User: Which surface of the signal recognition particle 9 kDa protein does this antibody Fv cover?

Target: MVNIVSWDEFSKQAEELYLSDPSKARFTMKFREADAAVVLKMTDDAKCLKYLGTTSRDVKRAEKFCSLIMKHMAS

Starting Fv: VH: QVQLVQSGAEVKKPGASVKVSCKASGYNLGDSVINWVRQAPGQGLEWMGWIAADYDFTDYAQKVQGRVTMTADTSTSTAYMDLRSLRSDDTAVYYCARRRFSLKGGIFDVWGQGTTVTVSS VL: DIVMTQTPLSLSVTPGQPASISCKSSQSDDDDDDDLVLYWYLQKPGQPPQLLIYEASNRASGVPDRFSGSGSGTDFTLKISRVEAEDVGIYYCMQQEDSRLTFGQGTKVEIK

Modelled complex:
Amino acid sequence: MVNIVSWDEFSKQAEELYLSDPSKARFTMKFREADAAVVLKMTDDAKCLKYLGTTSRDVKRAEKFCSLIMKHMAS
Amino acid sequence: QVQLVQSGAEVKKPGASVKVSCKASGYNLGDSVINWVRQAPGQGLEWMGWIAADYDFTDYAQKVQGRVTMTADTSTSTAYMDLRSLRSDDTAVYYCARRRFSLKGGIFDVWGQGTTVTVSS
Amino acid sequence: DIVMTQTPLSLSVTPGQPASISCKSSQSDDDDDDDLVLYWYLQKPGQPPQLLIYEASNRASGVPDRFSGSGSGTDFTLKISRVEAEDVGIYYCMQQEDSRLTFGQGTKVEIK
């Protein structure tokens, strides 16, 4: 489990992890029930990258990242 | 009533360590990010780091990296800031502050009363 | 490292007159969203800071409407439409980036 506090570093490493083996990579985005924190996770079951988003800017970043991963999945 | 109550004043010598506590009441500590901010006498506010207890996330300011450890015990609803290898320029009032998780951005709405740490020989 | 620059550093205001405080971030343009996550605080003597404005323009609960925040990109302004005696203290802007916080150096507001 690698907790990454920089968005730029998380997004870079998470995309790289996904592209290295898309068949093993799993991306999840979870909202915290209380005050709506967003947790992004990318894992291949050996390596696990995690980012905690707690602002409206982080929500925008997460949406853009989800779109990027979904484009990779469709290609 | 949501509160952050900090431990009392500390007097330390250079080279010692100090551990300041911040007890949360009126809400679940795991639902927030606790930031630590200090203020030297006559100076501005300086961020030291934060902890998100339920997520095991911490991040520290570069100036104190390697000398600070932030922890939390959700069973006692208490966050801790441990500053080691104290120097005279660590003399300050240390605050804990809650940032609530919010999709509209973090809200730093509750501050502890402050803990005065004096480092003198 | 990000530097937040406040101007002026000190402000002496006649009661009932407006005040304006500027906050400028040194943050890079690369990969920035439209807005920084910016906050304004007031610290009265002997007290912890109290939140006035979050996310550049939203007033915190219980904050009078004479306080307003504006700005985008790297340039932000706090305005007090009519300064009152209770508004005396030191005002700080604060930027949040990747959950890291950076405070401006503070603006002392006094009544003439």
């Amino acid at each position: 489990m690698v907790n990454i506090v920089s968005w730029d570093e998380f997004s870079k490493q998470a995309e790289e992890l996904y592209l290295s083996d898309p068949s093993k990579a799993r991306f999840t985005m979870k909202f915290r029930e209380a005050d709506a924190a967003v947790v992004l996770k990318m894992t291949d079951d050996a390596k696990c990258l995690k980012y905690l988003g707690t602002t409206s800017r982080d929500v925008k970043r997460a949406e853009k990242f989800c779109s990027l991963i979904m484009k990779h999945m469709a290609s | 009533q949501v509160q952050l109550v900090q431990s009392g004043a500390e007097v330390k010598k250079p080279g010692a360590s100090v551990k300041v506590s911040c007890k949360a009441s009126g809400y679940n500590l795991g639902d927030s990010v606790i930031n630590w901010v200090r203020q030297a006498p006559g100076q501005g506010l300086e961020w030291m780091g934060w902890i998100a207890a339920d997520y095991d996330f911490t991040d520290y300011a570069q100036k104190v990296q390697g000398r600070v450890t932030m922890t939390a015990d959700t069973s006692t609803s208490t966050a801790y800031m441990d500053l080691r290898s104290l120097r005279s320029d660590d003399t300050a009032v240390y605050y804990c502050a809650r940032r609530r998780f919010s999709l509209k951005g973090g809200i730093f709405d509750v501050w502890g009363q402050g803990t005065t740490v004096t480092v003198s020989s | 490292d990000i530097v937040m620059t406040q101007t002026p550093l000190s402000l002496s205001v006649t009661p009932g007159q407006p005040a304006s405080i500027s906050c400028k971030s040194s943050q890079s343009d690369d990969d920035d969203d439209d807005d920084l996550v910016l906050y304004w605080y007031l610290q009265k003597p002997g007290q912890p800071p109290q939140l006035l404005i979050y996310e550049a323009s939203n007033r915190a609960s219980g904050v009078p409407d004479r306080f307003s925040g504006s700005g985008s990109g790297t340039d932000f302004t706090l305005k007090i439409s009519r300064v009152e005696a209770e508004d005396v203290g030191i005002y700080y802007c604060m930027q949040q980036e990747d959950s890291r916080l950076t405070f401006g150096q503070g603006t002392k507001v006094e009544i003439k």

Model: It covers a strand surface around Val39 and Leu52, the Thr54–Thr55 loop, and helical stretches bearing Asp35, Arg57 and Arg61. All structures and outcomes here are computed, and none is measured. Binder residues carry VH or VL, unmarked residues are the target's, and numbering is sequential along each chain.

User: VL Asp35 grazes Arg57. Would you keep VL D35Y or drop it?

Model: Keep it; predicted binding improves, making this the incumbent, the design to beat. The tyrosine finds no lasting contact, so the cause is unclear, though VH Trp50 now rests against Leu52.

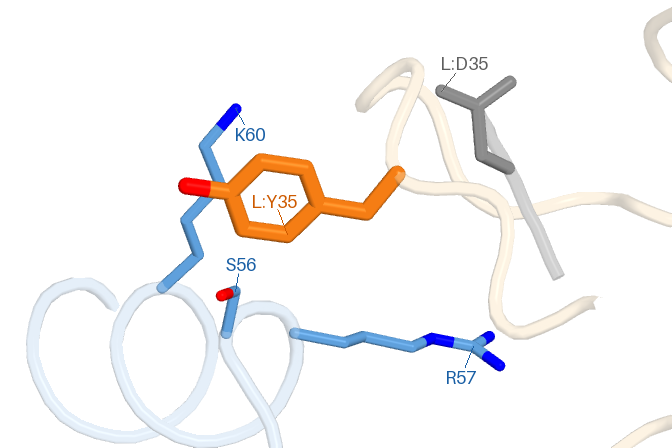
VL D35Y beside Ser56, Arg57 and Lys60, with the old side chain gray, the new one orange and target residues blue. In every panel, a dashed line is a polar contact in that particular model; the text goes by what most predictions agree on, which may be fewer bonds.

User: Characterise VH D59Y with VL Y35R. VH Asp59 lies against Val5, while VL Tyr35 has no steady partner.

Model: Strongly unfavourable: modelled binding suffers greatly. The new tyrosine still meets Val5 and the arginine holds nothing, but the pose shifts and VH Asp56 loses its backbone hydrogen bond to Asn3. Neither substitution can be blamed alone.

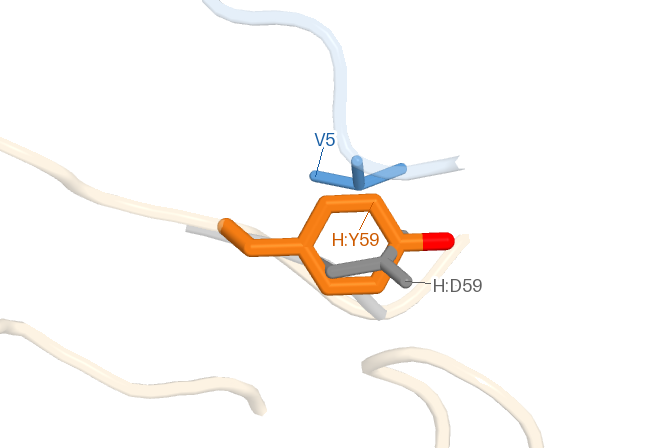
VH D59Y beside target Val5.

User: VL Val37 leans on Arg57. Does VL V37Q improve on the incumbent?

Model: No, it is a predicted step backward. Glutamine lies against Thr55 instead, and VH Arg100 loses its hydrogen bond to the Ala34 backbone. Those losses may outweigh contacts gained elsewhere.

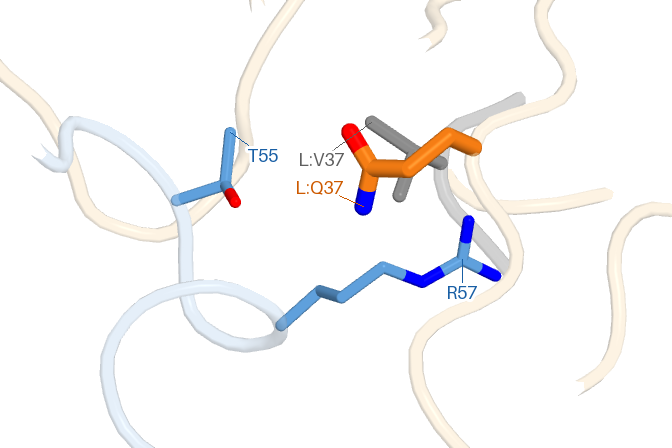
VL V37Q with target Thr55 and Arg57.

User: VH Val33 just brushes Thr54. Keep or drop VH V33P?

Model: Drop it; computed binding suffers. Proline makes no stable contact, and VH Asp31 parts from Asp35. VL Asp32 gains a salt bridge to Arg61, so the contacts offer no clear explanation.

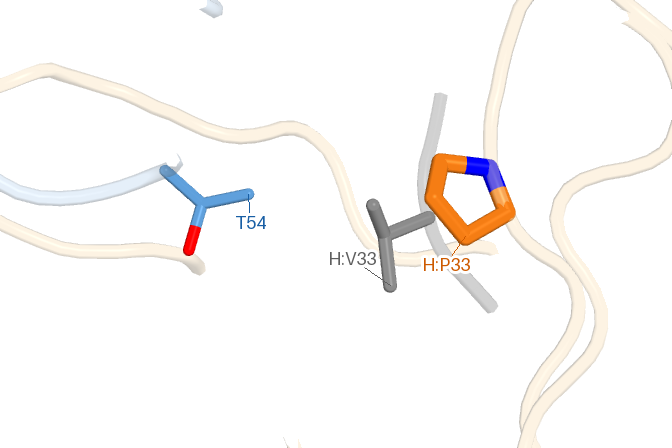
VH V33P near target Thr54.

User: What is the effect of VL Y35V, replacing the unengaged tyrosine?

Model: Unfavourable: binding is expected to weaken. Valine touches Arg57 and Lys60 and forms a backbone hydrogen bond to Arg57, but VL Glu97 loses its salt bridge to that arginine, possibly a costly trade in this setting.

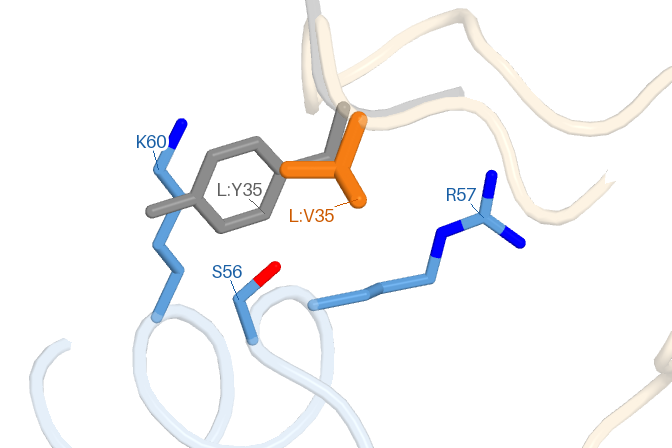
VL Y35V beside target Ser56, Arg57 and Lys60.

User: Is VH D31K with VL V37Q an improvement? VH Asp31 forms a salt bridge with Arg32 but presses against Asp35, and VL Val37 contacts Arg57.

Model: Yes, a predicted improvement, and both are carried forward. Lysine gives up the bridge but stays against Asp35, while glutamine spans Thr55 and Arg57. Since VL V37Q alone hurts, the VH substitution appears to turn the result, plausibly by removing repulsion between two acids.

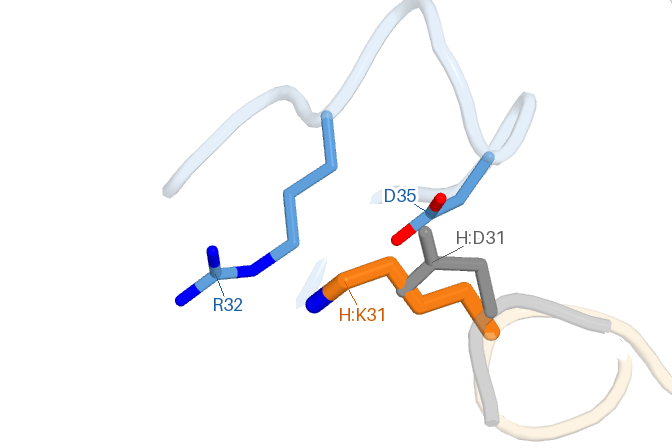
VH D31K with target Arg32 and Asp35.

User: VL Gln37 now touches Thr55 and Arg57. Would you keep VL Q37H?

Model: Drop it; predicted binding falls sharply. Histidine retains only Arg57, VH Phe101 also leaves Thr55, and VH Tyr55 loses its backbone hydrogen bond to Lys50. A rigid ring may fit this spot less well than a flexible amide.

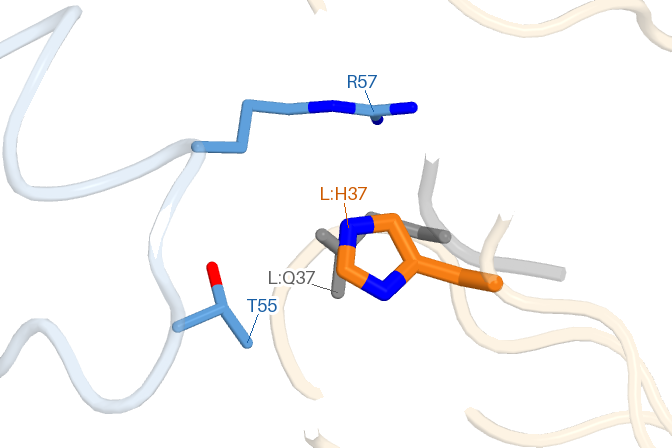
VL Q37H next to target Thr55 and Arg57.

User: In the incumbent, VL Tyr35 lies along Ser56, Arg57 and Lys60. Characterise VL Y35F.

Model: Unfavourable: modelled binding declines. Phenylalanine keeps those neighbours and adds a backbone hydrogen bond to Arg57, while the bond from VH Tyr55 to Lys50 disappears. The local contacts do not explain why removing the hydroxyl hurts.

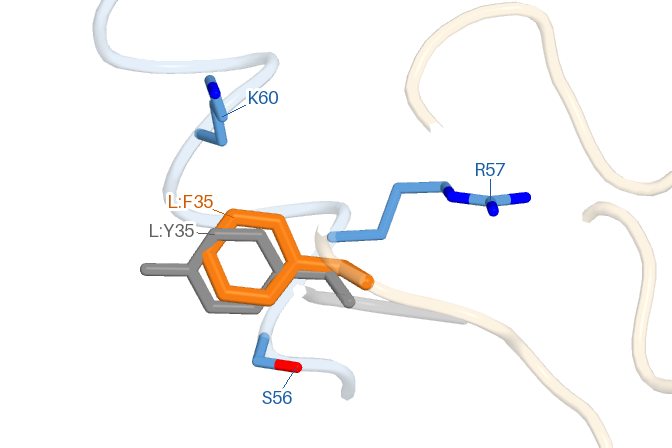
VL Y35F alongside target Ser56, Arg57 and Lys60.

User: VH Lys31 rests on Asp35, and VL Gln96 skims Thr54 and Thr55. Does VH K31S with VL Q96Y beat the incumbent?

Model: No, the prediction is a step backward. Serine still meets Asp35, and tyrosine only grazes Thr55. The pose moves, separating VH Trp50 from Leu52 and VH Phe101 from Thr55. That lost packing may matter, but the two substitutions' effects cannot be separated.

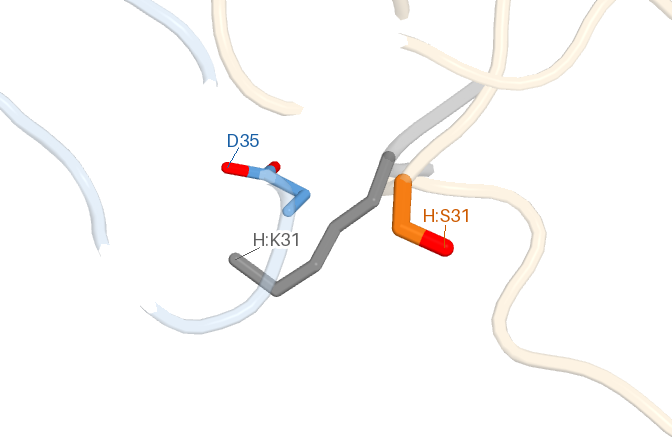
VH K31S near target Asp35, with the old binder laid onto the new pose.

User: Keep or drop VH K31I, which replaces the same lysine against Asp35?

Model: Keep it; computed binding improves, and it becomes the incumbent. Isoleucine has no steady partner, but VH Trp50 reaches Thr54 and VH Tyr55 hydrogen-bonds to Arg32. The benefit is probably indirect, and comes despite VH Asp54 approaching the like-charged Asp35.

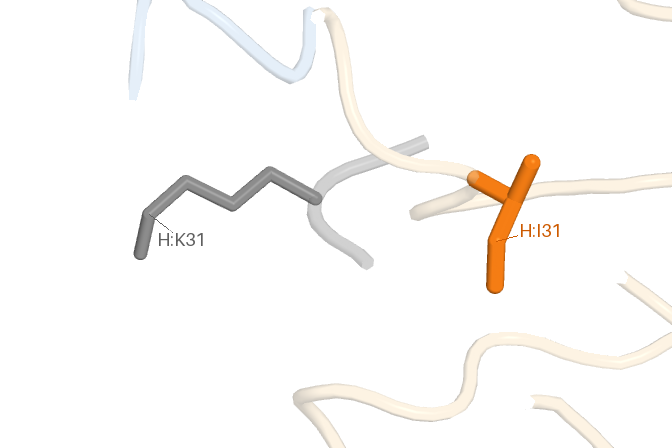
VH K31I, with the old binder superimposed on the new pose and no target residue near enough to draw.

User: Characterise VH V33P with VH F108R. VH Val33 now sits against Thr54, and VH Phe108 has no lasting target contact.

Model: Favourable: predicted binding improves, and both join the incumbent. Proline keeps the Thr54 contact, VH Trp50 loses its own, and arginine does not engage the target. Proline alone hurts in an earlier background, so either the arginine or the intervening substitutions may make the difference.

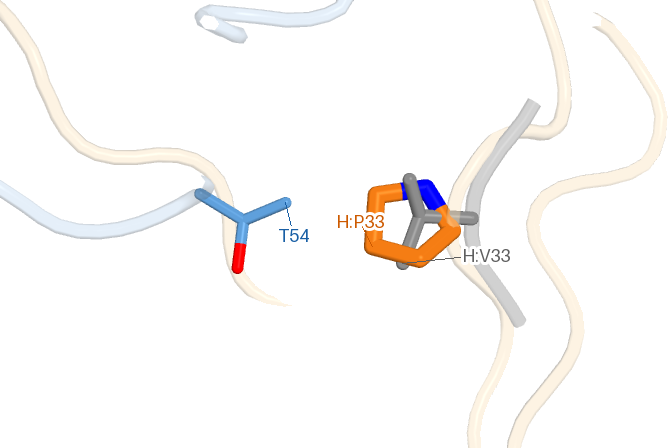
VH V33P beside target Thr54.

User: VL Asp29 and VL Asp31 form salt bridges with Arg57 and Arg61, respectively. Is VL D29Q with VL D31E an improvement?

Model: No, it is predicted to be roughly equal, so the incumbent stays. Glutamine hydrogen-bonds to Arg57, and the new glutamate holds nothing. VL Glu97 picks up bridges to both arginines, which may compensate.

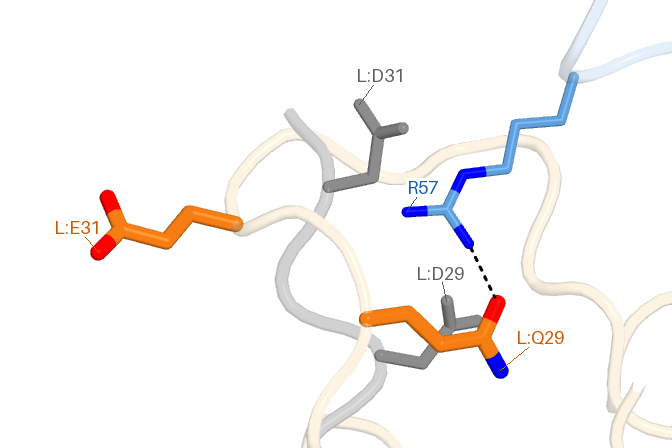
VL D29Q and VL D31E with target Arg57, the old binder overlaid on the new pose.

User: VL Tyr35 touches Ser56, Arg57 and Lys60, now with a backbone hydrogen bond to Arg57. Would you keep VL Y35V in this background?

Model: Either way; expected binding hardly shifts, and tyrosine stays. Valine reproduces those contacts, suggesting that the ring is dispensable here, although the same substitution hurts in the earlier setting.

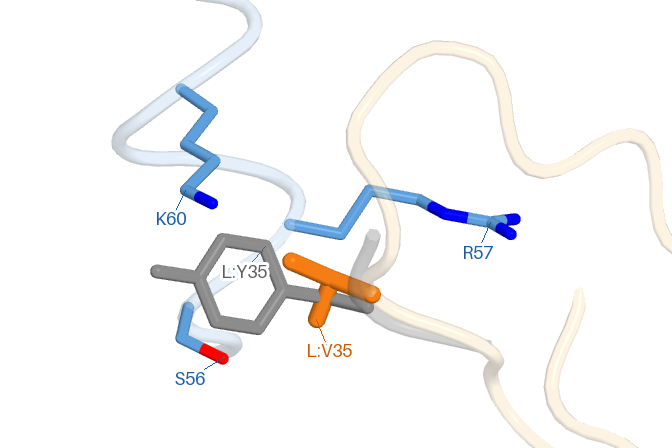
VL Y35V near target Ser56, Arg57 and Lys60.

User: VL Asp33 scarcely reaches Arg57 and Lys60. What effect does VL D33L have?

Model: Neutral: modelled binding is essentially unaltered, and the variant is not adopted. Leucine makes no stable contact, so this position probably contributes little.

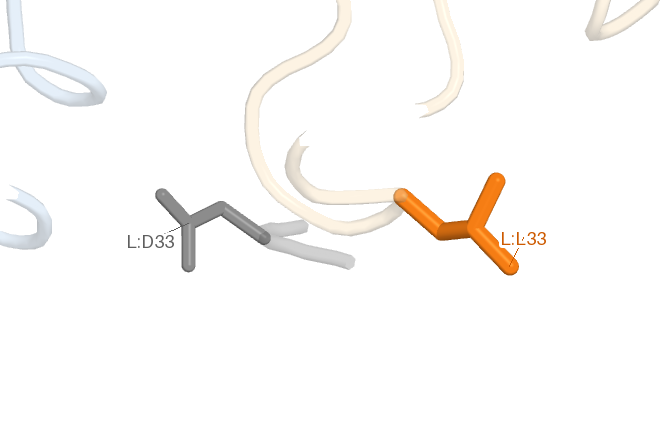
VL D33L, with the old binder placed on the new pose and no target residue within drawing range.

User: VH Asp56 has a backbone hydrogen bond to Asn3, and VL Asp29 pairs with Arg57. Does VH D56Y with VL D29T improve matters?

Model: No, predicted binding is about level, so the incumbent stands. Tyrosine preserves the backbone bond, which needs no particular side chain. Threonine only brushes Arg57, but VL Glu97 again forms a bridge there, perhaps covering the loss.

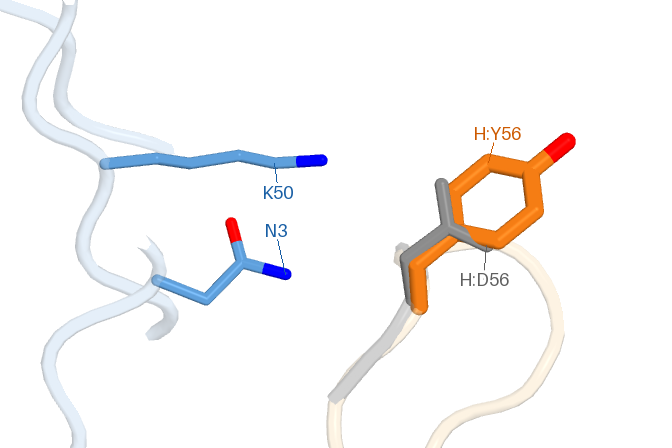
VH D56Y with target Asn3 and Lys50.

User: VH Phe101 nestles among Phe31, Ala36, Thr54, Thr55, Ser56 and Val59. Keep or drop VH F101H?

Model: Drop it; computed binding suffers. Histidine retains only Ala36, and VH Arg98 loses its hydrogen bond to the Ala34 backbone. The smaller, more polar ring probably suits this partly hydrophobic patch poorly.

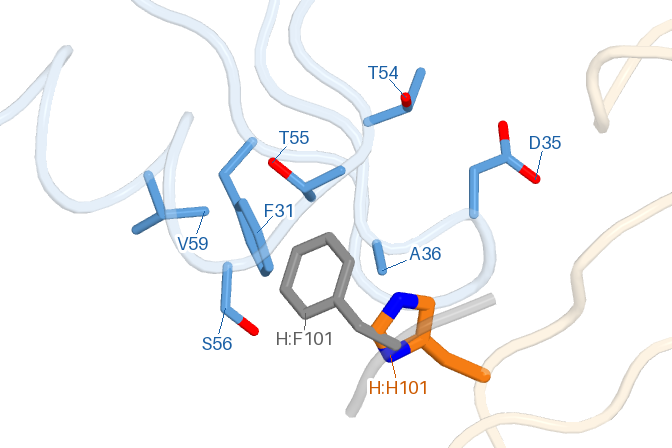
VH F101H amid target Phe31, Asp35, Ala36, Thr54, Thr55, Ser56 and Val59.

User: Which design is best overall, and what does this target want?

Model: The best carries VH D31I, V33P and F108R with VL D35Y and V37Q, and is predicted to bind far better than the starting Fv.

Its sequence: VH: QVQLVQSGAEVKKPGASVKVSCKASGYNLGISPINWVRQAPGQGLEWMGWIAADYDFTDYAQKVQGRVTMTADTSTSTAYMDLRSLRSDDTAVYYCARRRFSLKGGIRDVWGQGTTVTVSS VL: DIVMTQTPLSLSVTPGQPASISCKSSQSDDDDDDYLQLYWYLQKPGQPPQLLIYEASNRASGVPDRFSGSGSGTDFTLKISRVEAEDVGIYYCMQQEDSRLTFGQGTKVEIK

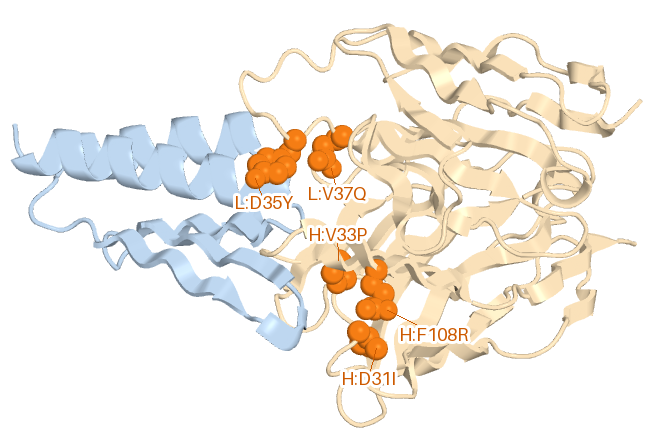
The whole final complex, with the target pale blue, the binder pale orange and side chains that differ from the start as orange spheres.

In this confidently modelled interface, the predictions favour aromatic and hydrophobic side chains in the middle. VH Trp50, VH Tyr55 and VH Phe57 gather around Leu52, while VH Phe101 and VH Leu103 cover Phe31 and Val59. Of these, only VH Phe101 is probed by a variant.

Around them, the predictions favour complementary charge. VH Arg98 pairs with Asp35, VL Asp29 with Arg57, and VL Asp31 and VL Asp98 with Arg61, although a neighbouring acid can apparently stand in for a lost VL bridge. Isoleucine is preferred at VH 31, and tyrosine at VL 35, where valine matches it only in the final background. Glutamine at VL 37 and proline at VH 33 succeed only in combinations, so they are best kept with the other adopted substitutions.

The predictions argue against an acid at VH 31 beside Asp35, histidine at VH 101 or VL 37, and phenylalanine at VL 35.